# Designing a nanobody against a YCII-related protein

The target is a YCII-related domain-containing protein from Hyphomicrobiales.

Target sequence: MLIVRLAYNAPGKENERAQNLAAHSAHLRSGMAKLLQSGPIYAADGERVGALIVFDAQDFAEVEAFSAADPFVSSGVYNEVRLMRWEKTIG

Starting nanobody, numbered sequentially along the chain: QVQLQESGGGLVQAGGSLRLSCAGSGRTSSINAVAWFRQAPGKEREFVSSIVFVNNYIVYRDSVKGRFTIARDNAANAVYLQMNSLKPEDTAVYYCAAILKSSGEFYWGQGTQVTVSS

A model of the two together, with the target as the first chain:
């Protein structure tokens, strides 16, 4: 199934982001979960407000485990994470 | 470097129990999380359970909730998977994997066979 993670940046976490960026990038490439698409999201004013990942996963638990182990989640770089099943009807 | 070794697998009748151990050696203080995966012949590897060390956040695959329990033993430098009410569909090679705090590196154990007979 396709599962979407929307993750939103906490304000004032620039130091934690810098400290955890390499570990976060390695986590995304680790193979712990199958990522189909990943990238930053921006507000209309161009501010980077978070990231979106589309997973090919067997269930929500697989993605929840991946997200809980994400250094950006455990360090508080992300202060809100949403997991949703996604159904592609066009494309 | 981190090295992981699974143990506790074997043959058990349906309804029985097994306790798997994931013992770490090397730079184990750098581990952020441990996860259990399993792979049956001809199937893709699947997630079973995980524990994040900093906050003890635990996740279970839905099909094992209420039957499997993951626990950490800091003194033994190990993570356990207690598997109760085993079913033939639980038959697989079980792998533990560790995620490191600073690098996000993901290390696999060698696996332990679990076979559940009907």
């Amino acid at each position: 199934m396709l599962i979407v993670r929307l993750a939103y940046n906490a304000p004032g976490k620039e130091n934690e982001r810098a400290q955890n960026l390499a570990a976060h990038s390695a986590h995304l490439r680790s193979g712990m979960a199958k990522l189909l698409q990943s990238g930053p999201i921006y507000a209309a004013d161009g501010e980077r407000v978070g990231a979106l990942i589309v997973f090919d996963a067997q269930d929500f638990a697989e993605v929840e485990a991946f997200s809980a182990a994400d250094p950006f989640v455990s360090s508080g770089v992300y202060n809100e994470v949403r997991l949703m099943r996604w159904e592609k009807t066009i494309g | 470097q981190v090295q992981l070794q699974e143990s506790g697998g074997g043959l058990v009748q349906a309804g029985g129990s097994l306790r798997l151990s994931c013992a770490g050696s090397g730079r184990t203080s750098s581990i952020n999380a441990v996860a259990w995966f399993r792979q049956a012949p001809g199937k893709e590897r699947e997630f079973v359970s995980s524990i994040v060390f900093v906050n003890n956040y635990i996740v279970y695959r839905d099909s094992v909730k209420g039957r499997f329990t993951i626990a950490r033993d800091n003194a033994a430098n190990a993570v356990y998977l207690q598997m109760n009410s085993l079913k033939p569909e639980d038959t697989a090679v079980y792998y533990c994997a560790a995620i490191l705090k600073s690098s996000g590196e993901f290390y696999w154990g060698q696996g332990t066979q679990v076979t559940v007979s009907s």

All structures and effects on binding here are computed rather than measured, so they may be mistaken.

## The framework face and CDR3

The first step changes V to F at binder position 59, a framework site resting against target A61, E64 and A65. Would you expect this to loosen the binder's hold?

Prediction: Yes, greatly. No reliable bound arrangement emerges, probably because the ring is too large for the space valine fills against this helix. The starting design remains the baseline, the design on which the next mutation is made.

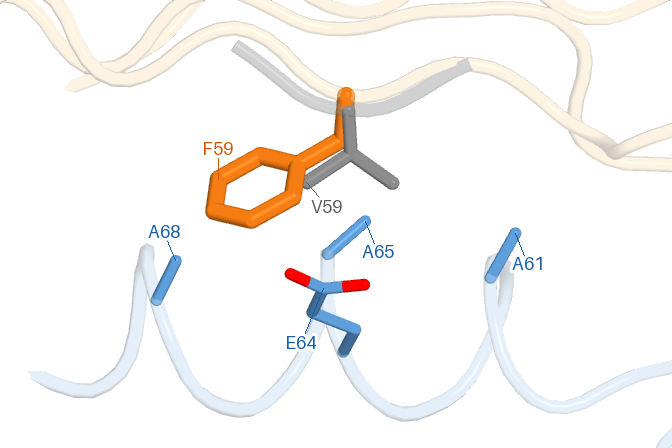
V to F at position 59, overlaid on the earlier pose, with the old side chain gray, the new one orange and target A61, E64, A65 and A68 blue. Throughout, dashed lines are the polar contacts of just the one model drawn; a bond that most other predictions lack is treated as absent in the text.

Next come N to L at position 32 in CDR1 and F to R at position 106 in CDR3. The asparagine grazes target A69, while the phenylalanine lies against target S30 and M32. Does the pair raise, lower or preserve binding?

Prediction: It lowers it sharply, leaving the binder's placement uncertain. A charge beside the target's methionine may be unfavorable, but either mutation could be responsible.

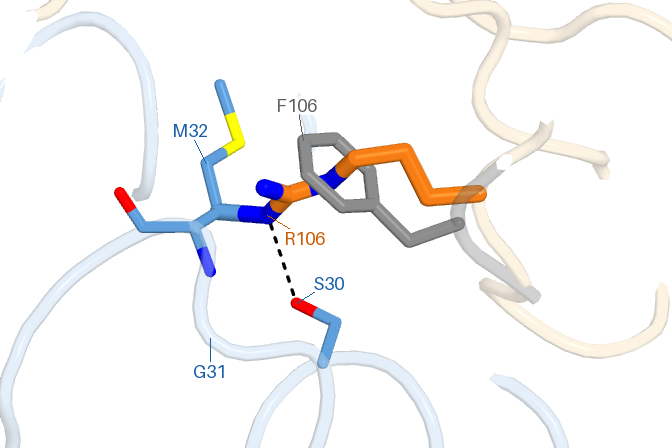
F to R at position 106, with target S30, G31 and M32.

Now take F to Y at position 106 alone, adding a hydroxyl to the ring that meets target S30 and M32. Is binding lower or higher?

Prediction: Neither; it is essentially the same. Tyrosine touches the same residues, suggesting that the hydroxyl adds little. The baseline keeps F106.

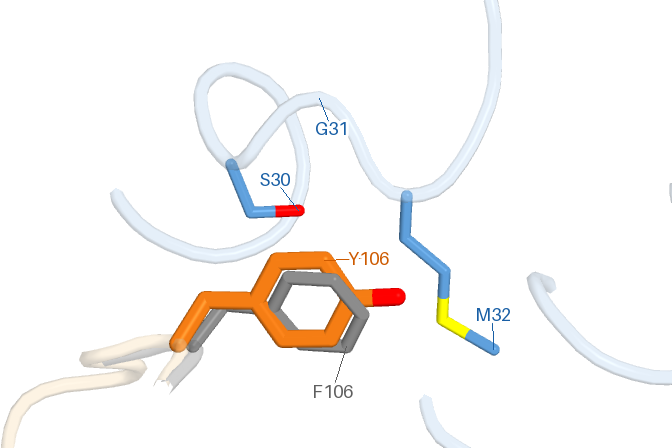
F to Y at position 106, beside target S30, G31 and M32.

Binder S103 lightly brushes target A22, A23 and A26. With S to E at position 103, is the variant a tighter or looser binder than the baseline?

Prediction: Much looser, with no dependable docking. These alanines offer nothing to balance a negative charge, which may make the longer glutamate hard to accommodate.

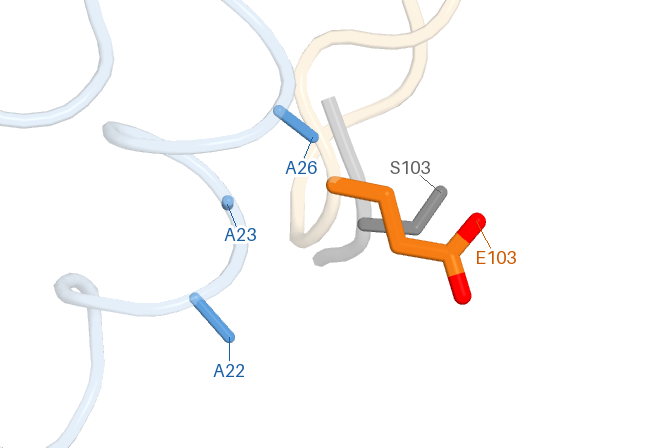
S to E at position 103, overlaid on the earlier pose near target A22, A23 and A26.

This step combines S to L at position 102 with G to S at position 104. The old serine skims target A23, and the glycine skims target A23, A26, H27 and S30. Would you expect the hold to loosen?

Prediction: No, it tightens. Binder L102 settles against target A22 and A23, and binder S104 meets target R29. Leucine plausibly suits the nonpolar alanine surface, though the credit cannot be divided. Both mutations enter the baseline.

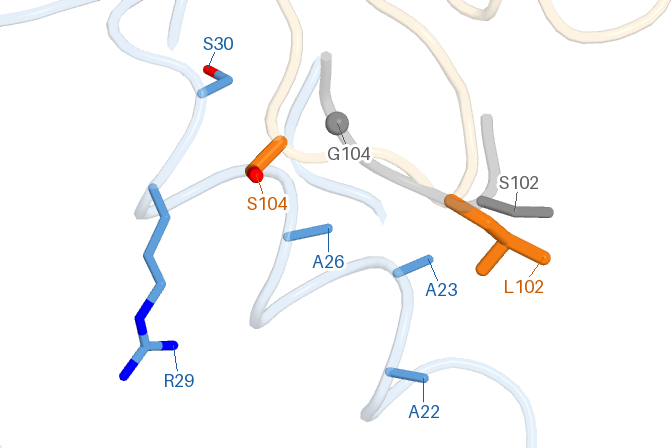
S to L at position 102 and G to S at position 104, with the old binder overlaid on the new pose near target A22, A23, A26, R29 and S30.

Consider Y to W at position 57 in CDR2, with S to M at position 103. The tyrosine hydrogen-bonds to target E64 and leans on target A68, while the serine just reaches target A26. Is binding raised, lowered or preserved?

Prediction: Lowered, by a wide margin. Binder W57 contacts target A68 and V73 but lacks the hydrogen bond, and binder M103 gains no contact. The lost bond is a plausible cause, although methionine may contribute.

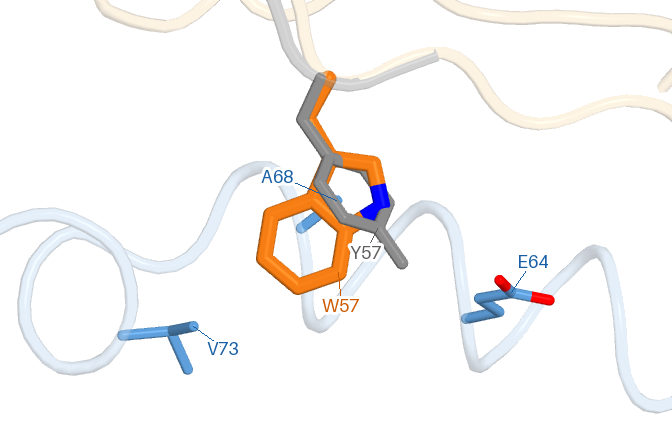
Y to W at position 57, with target E64, A68 and V73.

In the current baseline, binder F106 rests on target M32. Is binding lower or higher after F to I at position 106?

Prediction: Higher. Isoleucine contacts both S30 and M32 of the target. Nearby, binder S104 leaves target R29 to lie against target H27 and hydrogen-bond to its backbone, while binder L102 eases off target A23. The smaller, branched side chain seems to let the loop seat differently. I106 joins the baseline.

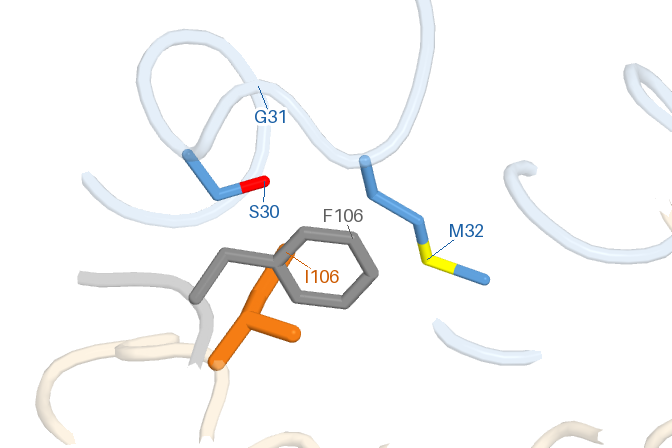
F to I at position 106, beside target S30, G31 and M32.

## The backbone contacts and the helix face

Binder N32 now hydrogen-bonds to the backbone of target A69, and binder S104 touches target A26 and H27, bonding to the latter's backbone. Do N to E at position 32 and S to G at position 104 make a tighter or looser binder?

Prediction: Far looser, and no convincing complex forms. Neither replacement has a side chain that normally donates a hydrogen bond, so both backbone links may be lost.

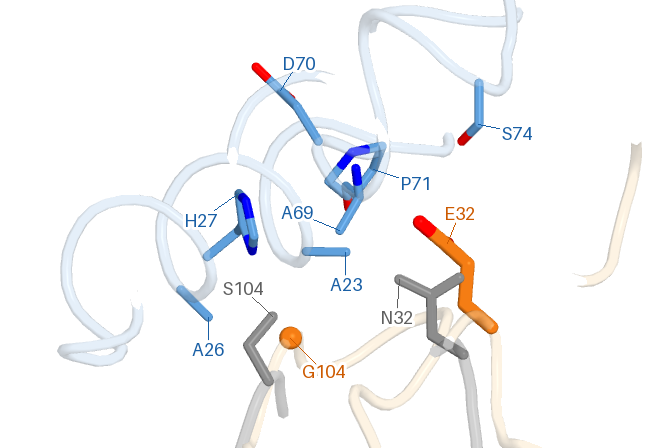
N to E at position 32 and S to G at position 104, with target A23, A26, H27, A69, D70, P71 and S74.

Binder V59 still sits against target A61, E64 and A65. Would you expect V to H at position 59 to loosen the hold?

Prediction: Yes, severely. The binder finds no clear placement. Histidine and phenylalanine differ in polarity yet fare alike here, which points to ring bulk as the shared problem.

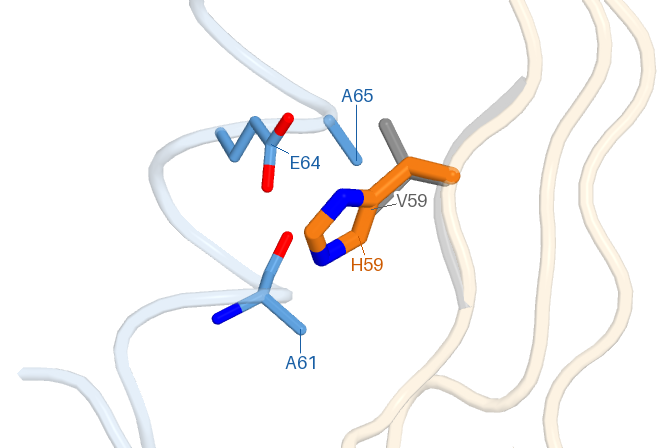
V to H at position 59, overlaid on the earlier pose near target A61, E64 and A65.

The next step pairs N to L at position 32 with S to T at position 103. The asparagine bonds to the backbone of target A69, and the serine grazes target A26. Does this raise, lower or preserve binding?

Prediction: It lowers it greatly, with no trustworthy pose. Leucine cannot supply asparagine's hydrogen bond, and threonine's branch might crowd the loop, but the two effects are not separated.

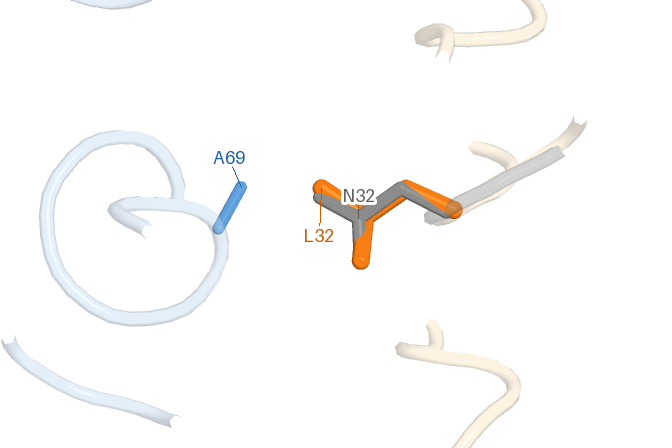
N to L at position 32, overlaid on the earlier pose near target A69.

Now N to Q at position 55 accompanies V to H at position 59. The asparagine brushes target S74, and the valine contacts target A61, E64 and A65. Is binding lower or higher?

Prediction: Much lower, and the docking is unresolved. Histidine alone already produces a large predicted loss, so this says little about glutamine.

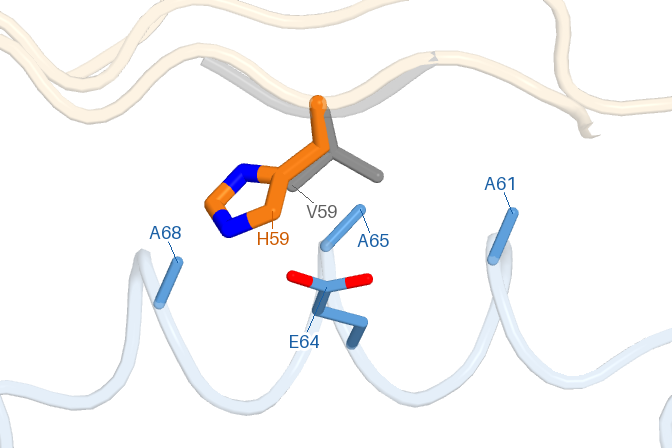
V to H at position 59, placed on the earlier pose beside target A61, E64, A65 and A68.

Binder S50 sits at the edge of contact with target A65, while binder I106 lies against target S30 and M32. With S to K at position 50 and I to V at position 106, is the binder tighter or looser?

Prediction: Far looser, without a settled orientation. A long, charged lysine may not fit beside the helix. Valine is not tested alone, so its effect stays unknown.

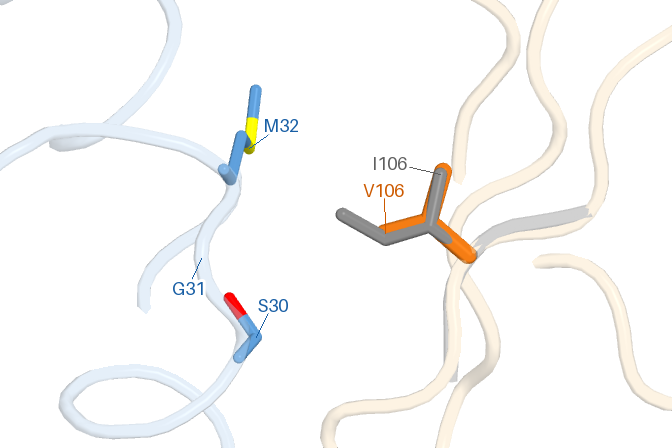
I to V at position 106, overlaid on the earlier pose near target S30, G31 and M32.

## The CDR loops around target M32 and A69

Binder V54 and N55 each make only glancing contact with target S74. Would you expect V to S at position 54 and N to K at position 55 to loosen the hold?

Prediction: Yes, markedly. Binder S54 has no lasting contact, and K55 still only grazes the target serine, which hardly explains the loss. However, binder N32 and S104 lose their hydrogen bonds to the target backbone, hinting at a wider shift.

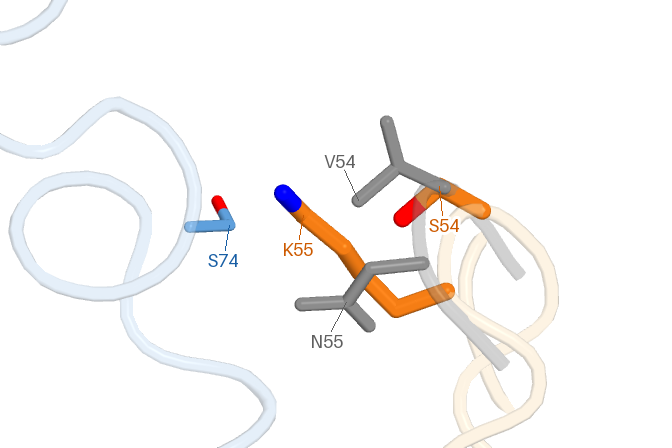
V to S at position 54 and N to K at position 55, with target S74.

Take S to T at position 103 together with I to R at position 106. The serine skims target A26, and the isoleucine rests on target S30 and M32. Is binding raised, lowered or preserved?

Prediction: Lowered steeply. Threonine keeps the faint contact, arginine retains only target M32, and binder S104 loses both its packing and its hydrogen bond with target H27. Either mutation might displace the loop.

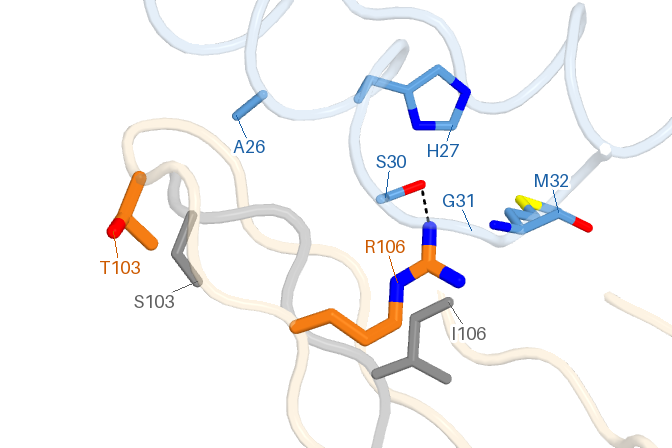
S to T at position 103 and I to R at position 106, with target A26, H27, S30, G31 and M32.

Binder V52 covers target A68 and A69. Is binding lower or higher after V to D at position 52?

Prediction: Much lower, with no credible bound structure. Aspartate would have to shed water against alanine methyl groups that cannot pair with its charge, a likely reason for the loss.

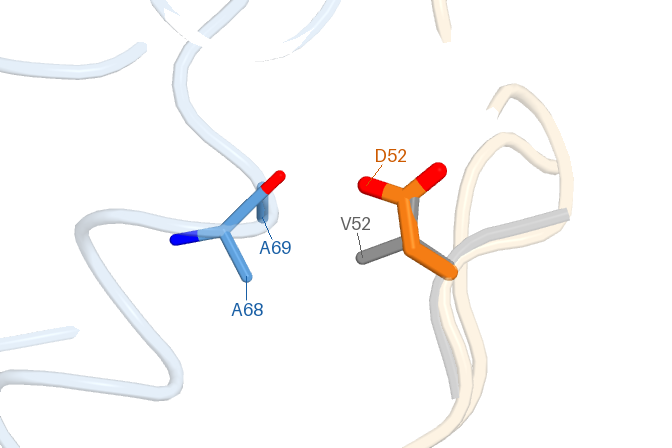
V to D at position 52, overlaid on the earlier pose near target A68 and A69.

Binder Y57 lies along target E64 and A68 and hydrogen-bonds to the glutamate, while binder L102 lightly touches target A23 and A26. Do Y to I at position 57 and L to M at position 102 give a tighter or looser binder?

Prediction: Far looser, and its position becomes uncertain. Isoleucine cannot make tyrosine's hydrogen bond, which was also missing with tryptophan, though both steps include a second mutation.

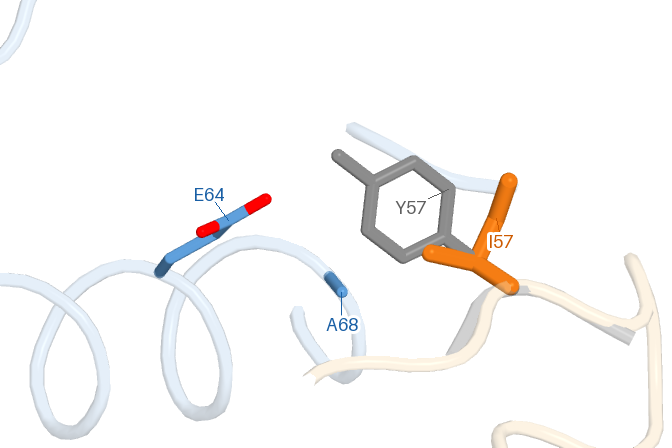
Y to I at position 57, overlaid on the earlier pose near target E64 and A68.

Binder A33 in CDR1 only just reaches target A69. Would you expect A to K at position 33 to loosen the hold?

Prediction: Yes, drastically. No well-defined complex results. Despite its light contact, alanine may occupy a space too confined and nonpolar for lysine.

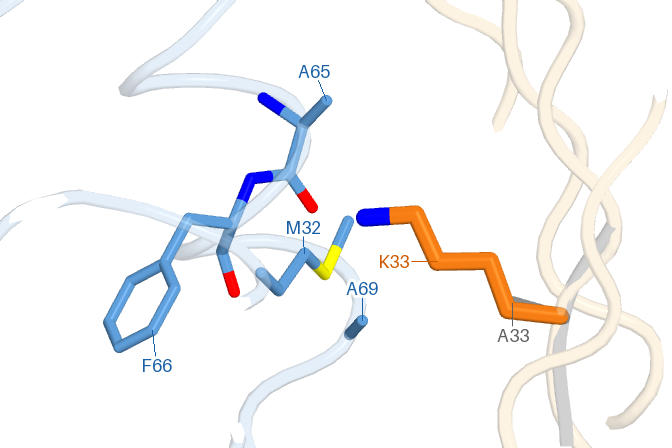
A to K at position 33, overlaid on the earlier pose near target M32, A65, F66 and A69.

Now consider I to R at position 106 by itself, replacing the side chain that rests on target S30 and M32. Does it raise, lower or preserve binding?

Prediction: It lowers it greatly. Arginine contacts target S30, G31 and M32 and hydrogen-bonds to the backbones of the first two, and binder L102 regains target A23. Yet binder S104 gives up its packing and bond with target H27 and returns to target R29. Arginine alone thus suffices for the loss, and its new bonds apparently cannot offset the shifted loop or the charge beside methionine.

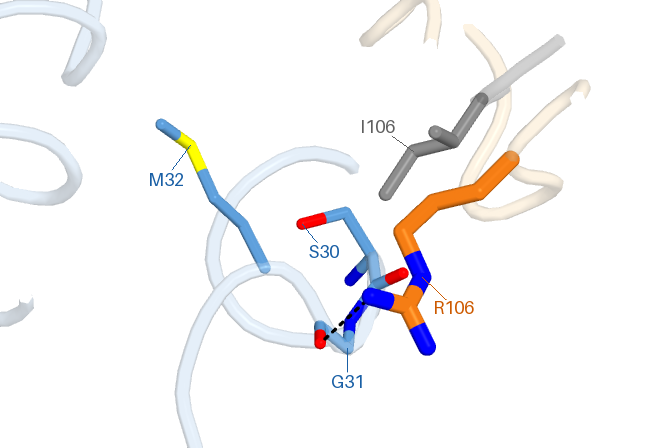
I to R at position 106, with target S30, G31 and M32.

## The whole interface

The best design by prediction carries S to L at position 102, G to S at position 104 and F to I at position 106. It is expected to bind better than the start, and its interface is modelled with confidence.

Final sequence: QVQLQESGGGLVQAGGSLRLSCAGSGRTSSINAVAWFRQAPGKEREFVSSIVFVNNYIVYRDSVKGRFTIARDNAANAVYLQMNSLKPEDTAVYYCAAILKLSSEIYWGQGTQVTVSS

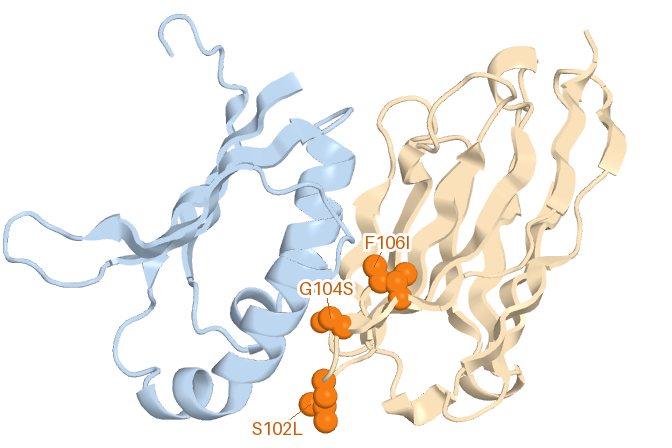
The final complex, with the target pale blue, the binder pale orange and side chains that differ from the start as orange spheres.

The predictions favor a nonpolar face against the target helix from A61 to A69, supplied by binder F47, V52 and V59, with compact side chains at 52 and 59. Polar contacts border it: binder Y57 bonds to target E64, and binder N32 to the backbone of target A69. Both seem worth keeping, though neither is mutated alone. Binder R45 makes a backbone hydrogen bond with target Q58, and binder R61 forms a salt bridge with target D59; like F47, these are untested.

In CDR3, the predictions favor an uncharged, hydrophobic residue at 106 against target S30 and M32, with isoleucine ahead of the aromatic rings. They also favor binder L102 and S104 as a pair, with the serine bonded to the backbone of target H27.

They argue against rings at binder position 59 and against the charges tried at 33, 52, 103 and 106. A light contact need not mean spare room, and new hydrogen bonds need not improve predicted binding when a neighboring contact is given up.